# Reviewing minibinder swaps against a HigB toxin

The target is a type II toxin-antitoxin system HigB family toxin from Rhodobacterales.

Target sequence: MLMIVVSTGRIESFIANHKRGQEAAGALRAWHKEAKAATWANPGELRDQYPKARPVGKGSGVTIFNIKGNHFRLVVKINYQAGVIKIEFIGTHKEYDNIDVGTVTWKN

Starting binder sequence: SREMRRAMRRLGRYVARVLLAGFGLGMTDEEAEEMFNALVETVESRLGVRLTRREKRELRRIFERALERHRAANQ

Predicted complex (target, then binder):
């Protein structure tokens, strides 16, 4: 089942407005293109394509991607049964250190 | 095209399921429009065809009915 990606405005806002956004643009757009073409039925299939992706919390659907090596983190929430991915967070490695990934909330 | 009409009815059920999943993941009402655009793109990719403007409007009506029903069920 093809994946529907929502909250992609977070990606475009990061690219347009963040001081390092343009640096991540190509990698983020490539990720988006790959994700909406994906048919991930479960975390195992996702990790076949993204071996370094980190699922967080059993059954939560929260998954962390490395974008452009270790420079950026993309956090998503996935409903595998419906094939829906929601973008929760995109930021630098340092900014990622400041969020609560389990609930995907800003510490600030 | 009988096959297309049958496909459109099946898409209605798919749209409802995707919409409910999106709200379950915390999608806002504002983000629902983005989901509709993504749905159109996914349908065109899966079917290997482009939807006409009329077909997109029909799908939008289905999407909006599903959204209205979701809002009514959840206040």

Every structure and every effect on binding described here is computed, not measured.

## R17Y and E41K

The first candidate makes two swaps in the starting binder. R17, on helix 1, only grazes target M1 and A82, while E41, on helix 2, forms a salt bridge with target K36.

Predicted affinity falls sharply, and the binder can no longer be placed with confidence. Lysine at 41 would turn an attraction to target K36 into a repulsion, a plausible cause, though the tyrosine may contribute.

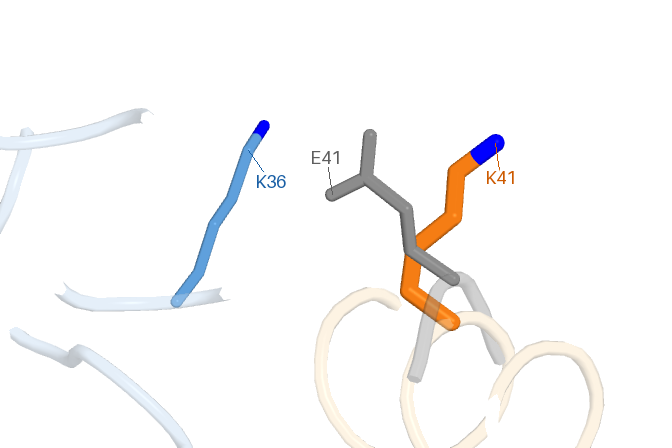
E41K beside target K36, with the variant laid onto the earlier pose, the old side chain in gray, the new one in orange and the target in blue. The close-ups each come from a single predicted structure, whose polar contacts are dashed; a bond that most other predictions lack is treated as absent in the text.

## E41R

Here the binder's salt-bridge partner for target K36 becomes arginine, with no other change.

The candidate scores far below the starting design and has no dependable pose. Position 41 alone is thus enough to upset the model, probably because target K36 loses its acidic partner and faces another positive charge.

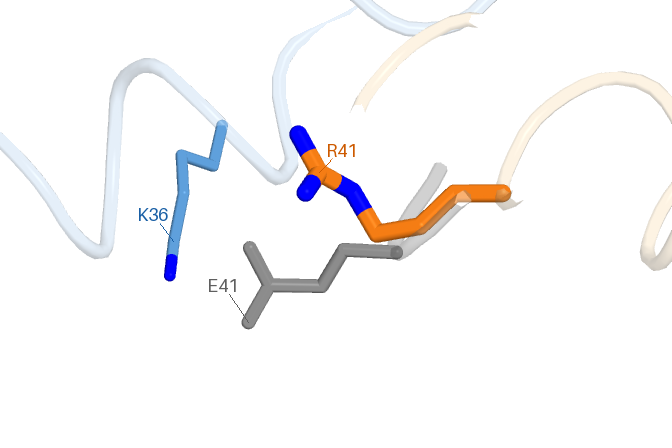
E41R shown with target K36.

## L20A and E30D

Binder L20 on helix 1 and E30 on helix 2 both get shorter side chains. Neither has a steady contact with the target.

The pair is expected to help, and this candidate becomes the current lead. A20 and D30 make no steady contact either, and binder T42 stops touching target I4. The contacts do not explain the gain, nor can it be assigned to one swap.

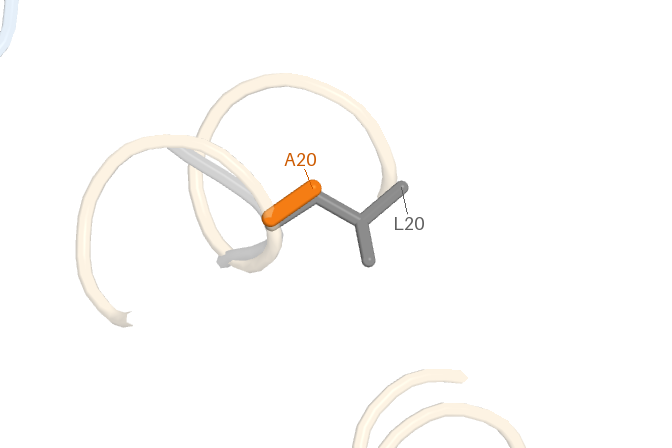
L20A, with no target residue close enough to be drawn.

## V18F

Binder V18, on helix 1, rests against target I4 and V84. Phenylalanine keeps the position hydrophobic but adds considerable bulk.

The modelled interface deteriorates badly relative to the current lead. F18 retains both partners and reaches target A82, while binder M35 picks up target V84 and binder E31 loses its packing against target S7. The ring may be too large for this patch and shift the helices, so extra contacts need not mean a better fit.

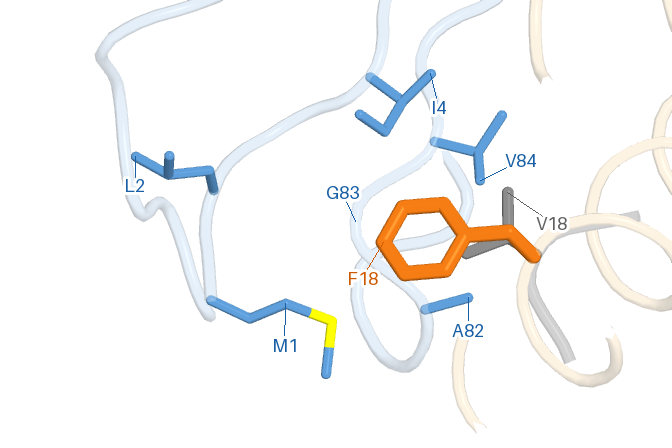
V18F among target residues including I4, A82 and V84.

## A21L, E31V and E41Q

Binder A21 sits against target N79 and V84, E31 hydrogen-bonds to and leans on target S7, and E41 pairs with target K36.

Together these swaps are predicted to be very harmful, and no reliable complex emerges. Leucine may crowd the alanine's space, valine has no side-chain hydrogen bond to offer, and glutamine lacks the charge for a salt bridge. Any of these could be responsible.

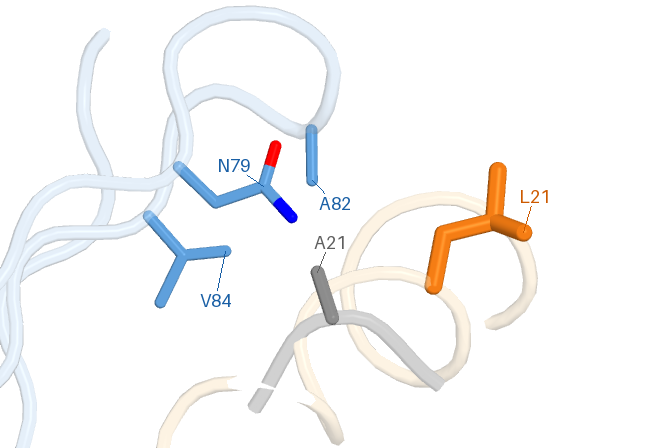
A21L next to target N79, A82 and V84.

## T42V

In the current lead, binder T42 on helix 2 touches target L2. Valine has nearly the same shape, with a methyl in place of the hydroxyl.

Predicted affinity rises, and V42 is carried forward with A20 and D30. The valine contacts target I4 as well as L2, and binder A38 also meets I4, although binder E34 gives up its packing against target S7. A fully nonpolar side chain probably suits these aliphatic target residues better than a hydroxyl does.

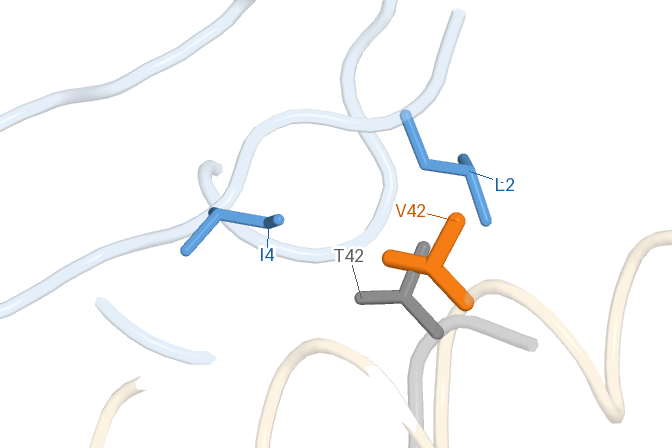
T42V against target L2 and I4.

## E31D

Binder E31 both hydrogen-bonds to target S7 and lies against it. Aspartate keeps the charge on a chain one carbon shorter.

The swap is predicted to be harmless but brings no gain, so the current lead stands. D31 keeps the hydrogen bond and loses the packing, suggesting that either acid can reach the serine.

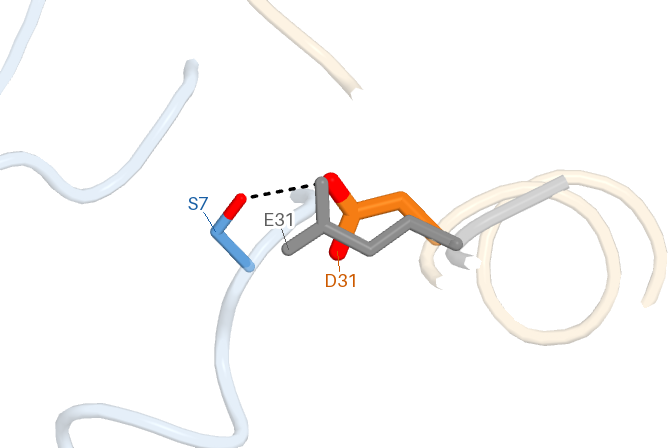
E31D beside target S7.

## R17F, A21I and V42Y

Binder R17 brushes target Q81 and A82, A21 lies against target N79 and V84, and V42 covers target L2 and I4. All three become bulky, largely hydrophobic residues.

This candidate scores far below the current lead, and its placement on the target is uncertain. Isoleucine at 21 or tyrosine at 42 may overfill a spot where a smaller residue fits, but their effects cannot be separated from each other or from R17F.

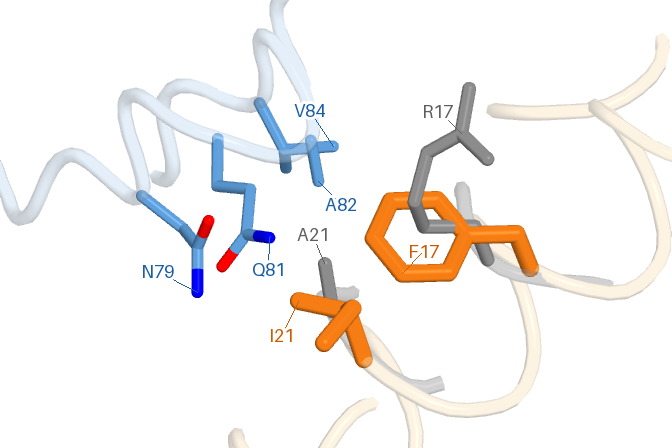
A21I and R17F with target N79, Q81, A82 and V84.

## A7T, Y14K and G26D

Binder A7 has no steady target contact, Y14 rests on target M1, and G26, in the loop after helix 1, comes just within reach of target K86.

The combination is expected to hurt severely, and the model settles on no trustworthy pose. Lysine removes the aromatic surface next to target M1. Aspartate might complement target K86, but could also strain a turn that relies on glycine's flexibility. The cause remains open.

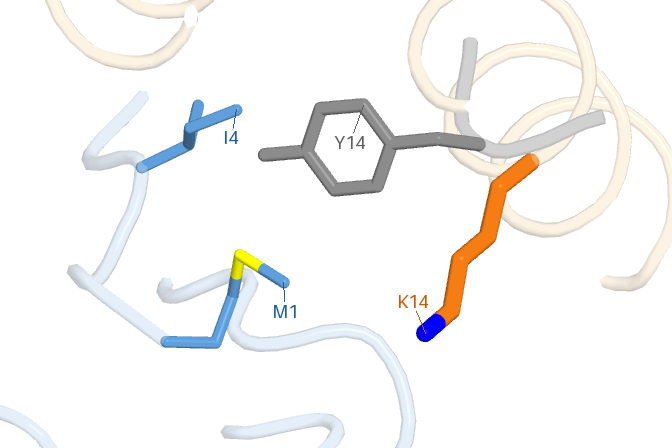
Y14K near target M1 and I4, with the variant laid onto the earlier pose.

## E31D and E68R

The shorter acid replaces binder E31, the partner of target S7, alongside a charge reversal at binder E68, which sits on helix 3 without steady target contact.

Predicted affinity is essentially unchanged, and neither swap is kept. D31 again hydrogen-bonds to target S7, while R68 finds no steady partner. Unlike position 41, this site seems to tolerate a reversed charge, probably because it is outside the interface.

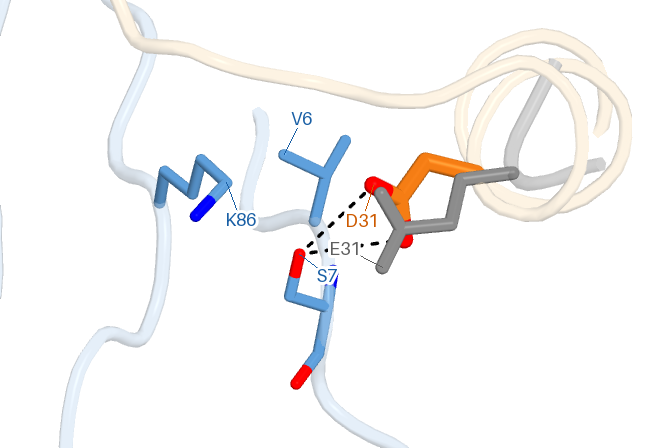
E31D with target V6, S7 and K86.

## A21G, L25F and M35I

Binder A21 contacts target N79 and V84. L25, further along helix 1, nestles among target K77, I78, N79, V84 and K86, and M35 on helix 2 lies over target I4 and V6.

The modelled interface deteriorates drastically, leaving no credible binding pose. Glycine removes a packing methyl and tends to loosen helices, while phenylalanine and isoleucine reshape side chains that meet the target's strands. Staying nonpolar is evidently not enough, though no single swap can be blamed.

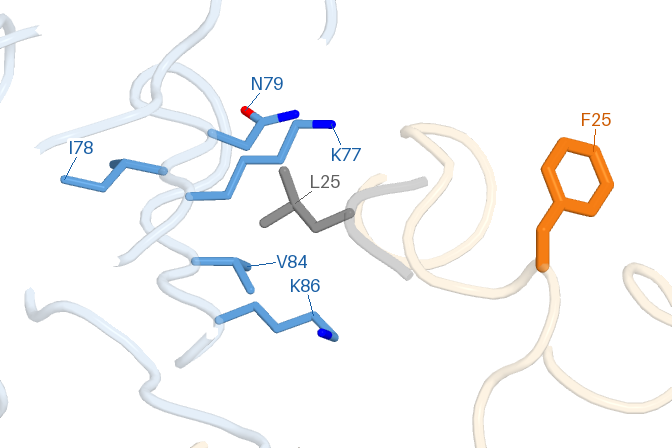
L25F by target K77, I78, N79, V84 and K86, with the variant laid onto the earlier pose.

## Y14W, L25E and E34Q

Binder Y14 touches target M1, and L25 fills the patch around target I78 and V84. E34 lies against target V6 and T8, hydrogen-bonding to T8 and to the backbone of S7 and T8.

Predicted affinity drops steeply, and the binder's position becomes unreliable. Despite target K77 and K86 nearby, glutamate at 25 may be a poor substitute for hydrophobic packing. Weaker hydrogen bonds from a neutral Q34, or the larger ring at 14, could also matter.

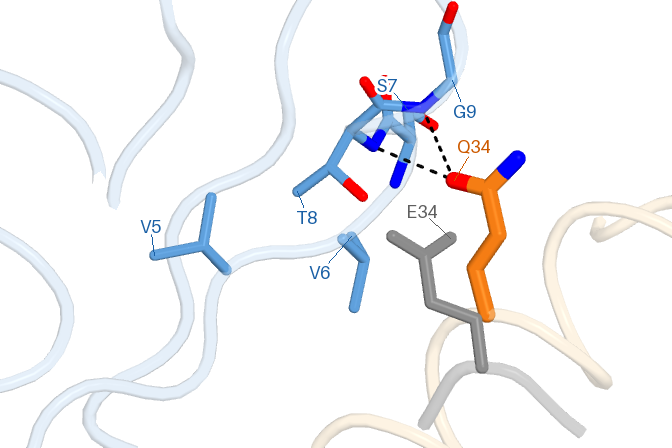
E34Q alongside target V6, S7, T8 and G9.

## Y14M

Binder Y14, whose ring rests against target M1, becomes a flexible methionine.

On its own, this swap is predicted to be strongly harmful. M14 holds no steady target contact, and binder A38 loses target I4. The tyrosine's particular shape may help seat the binder against the target's N-terminus, which would also fit the earlier candidates carrying lysine or tryptophan here.

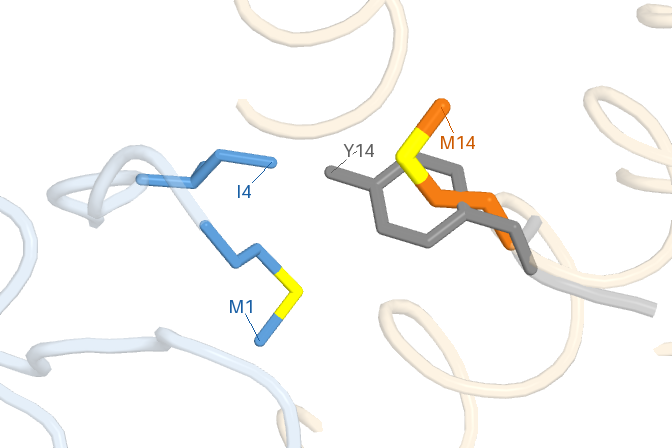
Y14M near target M1 and I4.

## E31D and H70W

Binder E31, which hydrogen-bonds to target S7, is shortened, and H70 on helix 3, which has no steady target contact, becomes tryptophan.

The candidate scores level with the current lead and does not replace it. D31 now packs against target S7 and hydrogen-bonds to its backbone as well as its side chain, without a predicted benefit. W70 stays clear of the target, so its large hydrophobic surface appears to go unused.

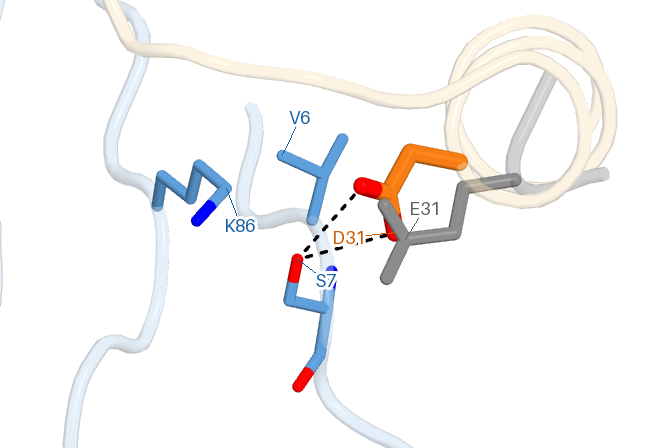
E31D beside target V6, S7 and K86.

## F23Y and L25V

Binder F23 makes no steady target contact, whereas its neighbor L25 reaches target K77, I78, N79, V84 and K86.

These swaps are expected to hurt greatly, and the model offers no convincing complex. Valine may be too short to fill the leucine's place, although the hydroxyl added at 23 could disturb the binder's own fold. Phenylalanine, glutamate and valine at 25 all accompany large predicted losses, but always with other swaps present.

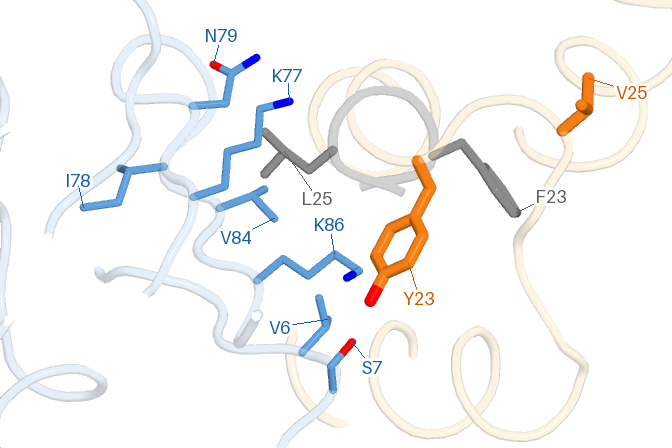
L25V and F23Y with target residues including K77, I78, N79, V84 and K86, the variant laid onto the earlier pose.

## L19I, E31D and V49R

Binder L19 on helix 1 and V49 in the loop after helix 2 have no steady target contacts. E31 supplies a hydrogen bond to target S7.

This candidate scores above the current lead and takes its place, with all three swaps carried forward. D31 packs against target S7 and hydrogen-bonds to its side chain and backbone, while I19 and R49 remain off the interface. The same D31 contacts brought no gain alongside H70W, so they do not explain this result. An indirect effect of I19 or R49 on the binder's fold is possible.

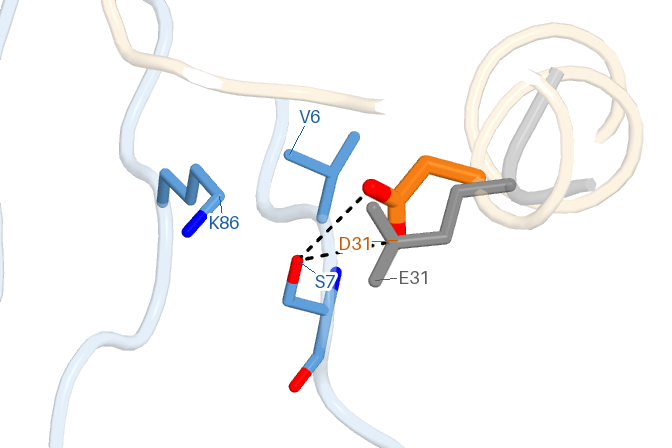
E31D shown with target V6, S7 and K86.

## V18A and V42T

Binder V18 contacts target I4 and V84, and V42 contacts target L2 and I4. One valine shrinks, and the other returns to threonine.

Predicted affinity falls a long way. A18 only skims target I4, A82 and V84, and T42 retains only L2. Binder A38 also loses target I4 and binder D31 loses its packing on target S7, while binder M35 gains target V84. Thinner hydrophobic cover over target I4 is the likely cause, consistent with the earlier advantage of valine at 42, though each swap's share is unknown.

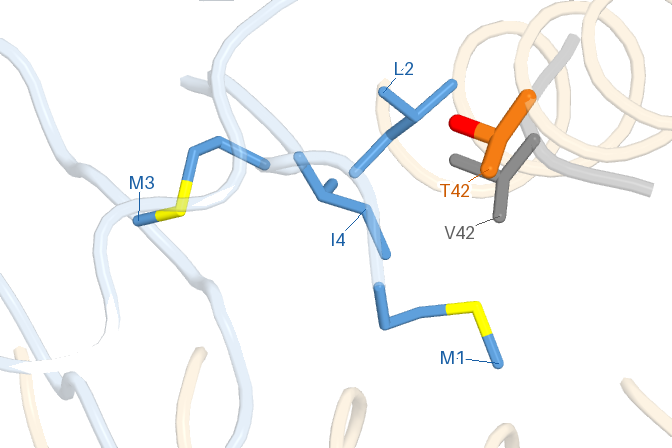
V42T beside target residues including L2 and I4.

## E34R and R46K

Binder E34 packs against target V6 and T8 and hydrogen-bonds to T8 and the S7 and T8 backbone. R46, on helix 2, touches target M1.

The modelled interface deteriorates markedly, so the current lead is retained. R34 touches only target G9, and K46 has no steady partner. Binder M27 loses target V6, A38 loses target I4, and D31 loses its bond to the target S7 backbone. Arginine cannot accept hydrogen bonds as a carboxylate does, which probably unseats this stretch, although K46 may contribute.

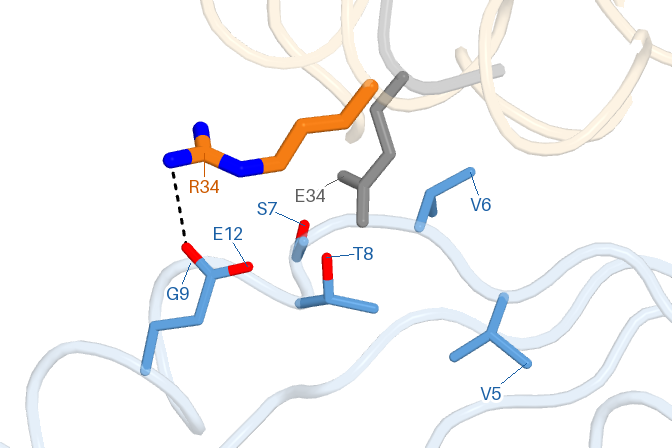
E34R near target V6, S7, T8 and G9.

## What this target wants from a binder

The best design carries L19I, L20A, E30D, E31D, T42V and V49R. It scores far above the starting binder, and its interface is predicted with confidence.

Final binder sequence: SREMRRAMRRLGRYVARVIAAGFGLGMTDDDAEEMFNALVEVVESRLGRRLTRREKRELRRIFERALERHRAANQ

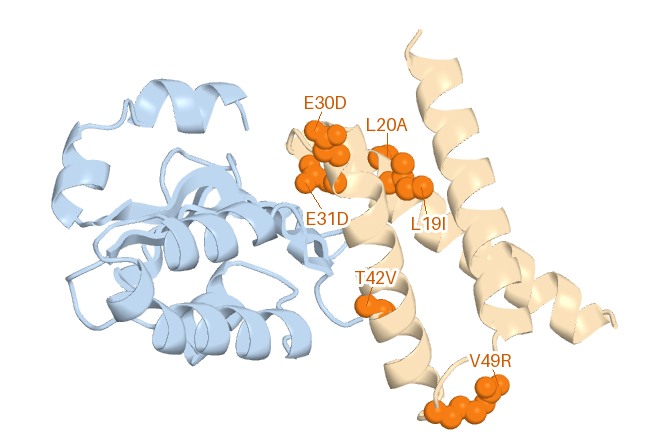
The whole final complex, with the target in pale blue, the binder in pale orange and the side chains that differ from the start as orange spheres.

The predictions favor closely fitted nonpolar side chains over the target's strands. On binder helix 1, that means V18 against target I4 and V84, a small A21 against target N79 and V84, and L25 among target K77, I78, N79, V84 and K86. Binder M27, M35, A38, L39 and V42 cover target L2, I4 and V6, with S45 also meeting L2, while binder Y14 and R46 flank target M1. Single swaps support tyrosine at 14 and valine at 18 and 42; the case for A21, L25, M35 and R46 rests on contacts and combined swaps.

The predictions also favor acidic residues along binder helix 2: E41 opposite target K36, E34 at target S7 and T8, and either aspartate or glutamate at 31 for target S7.

They argue against positive charge at binder position 41 and probably 34, a bulky ring at 18, and giving up the tyrosine at 14. Shrinking or enlarging the other packing residues looks risky. Helix 3 tolerates the swaps tried at 68 and 70, and other changes outside the interface accompany predicted gains, for reasons the contacts do not reveal.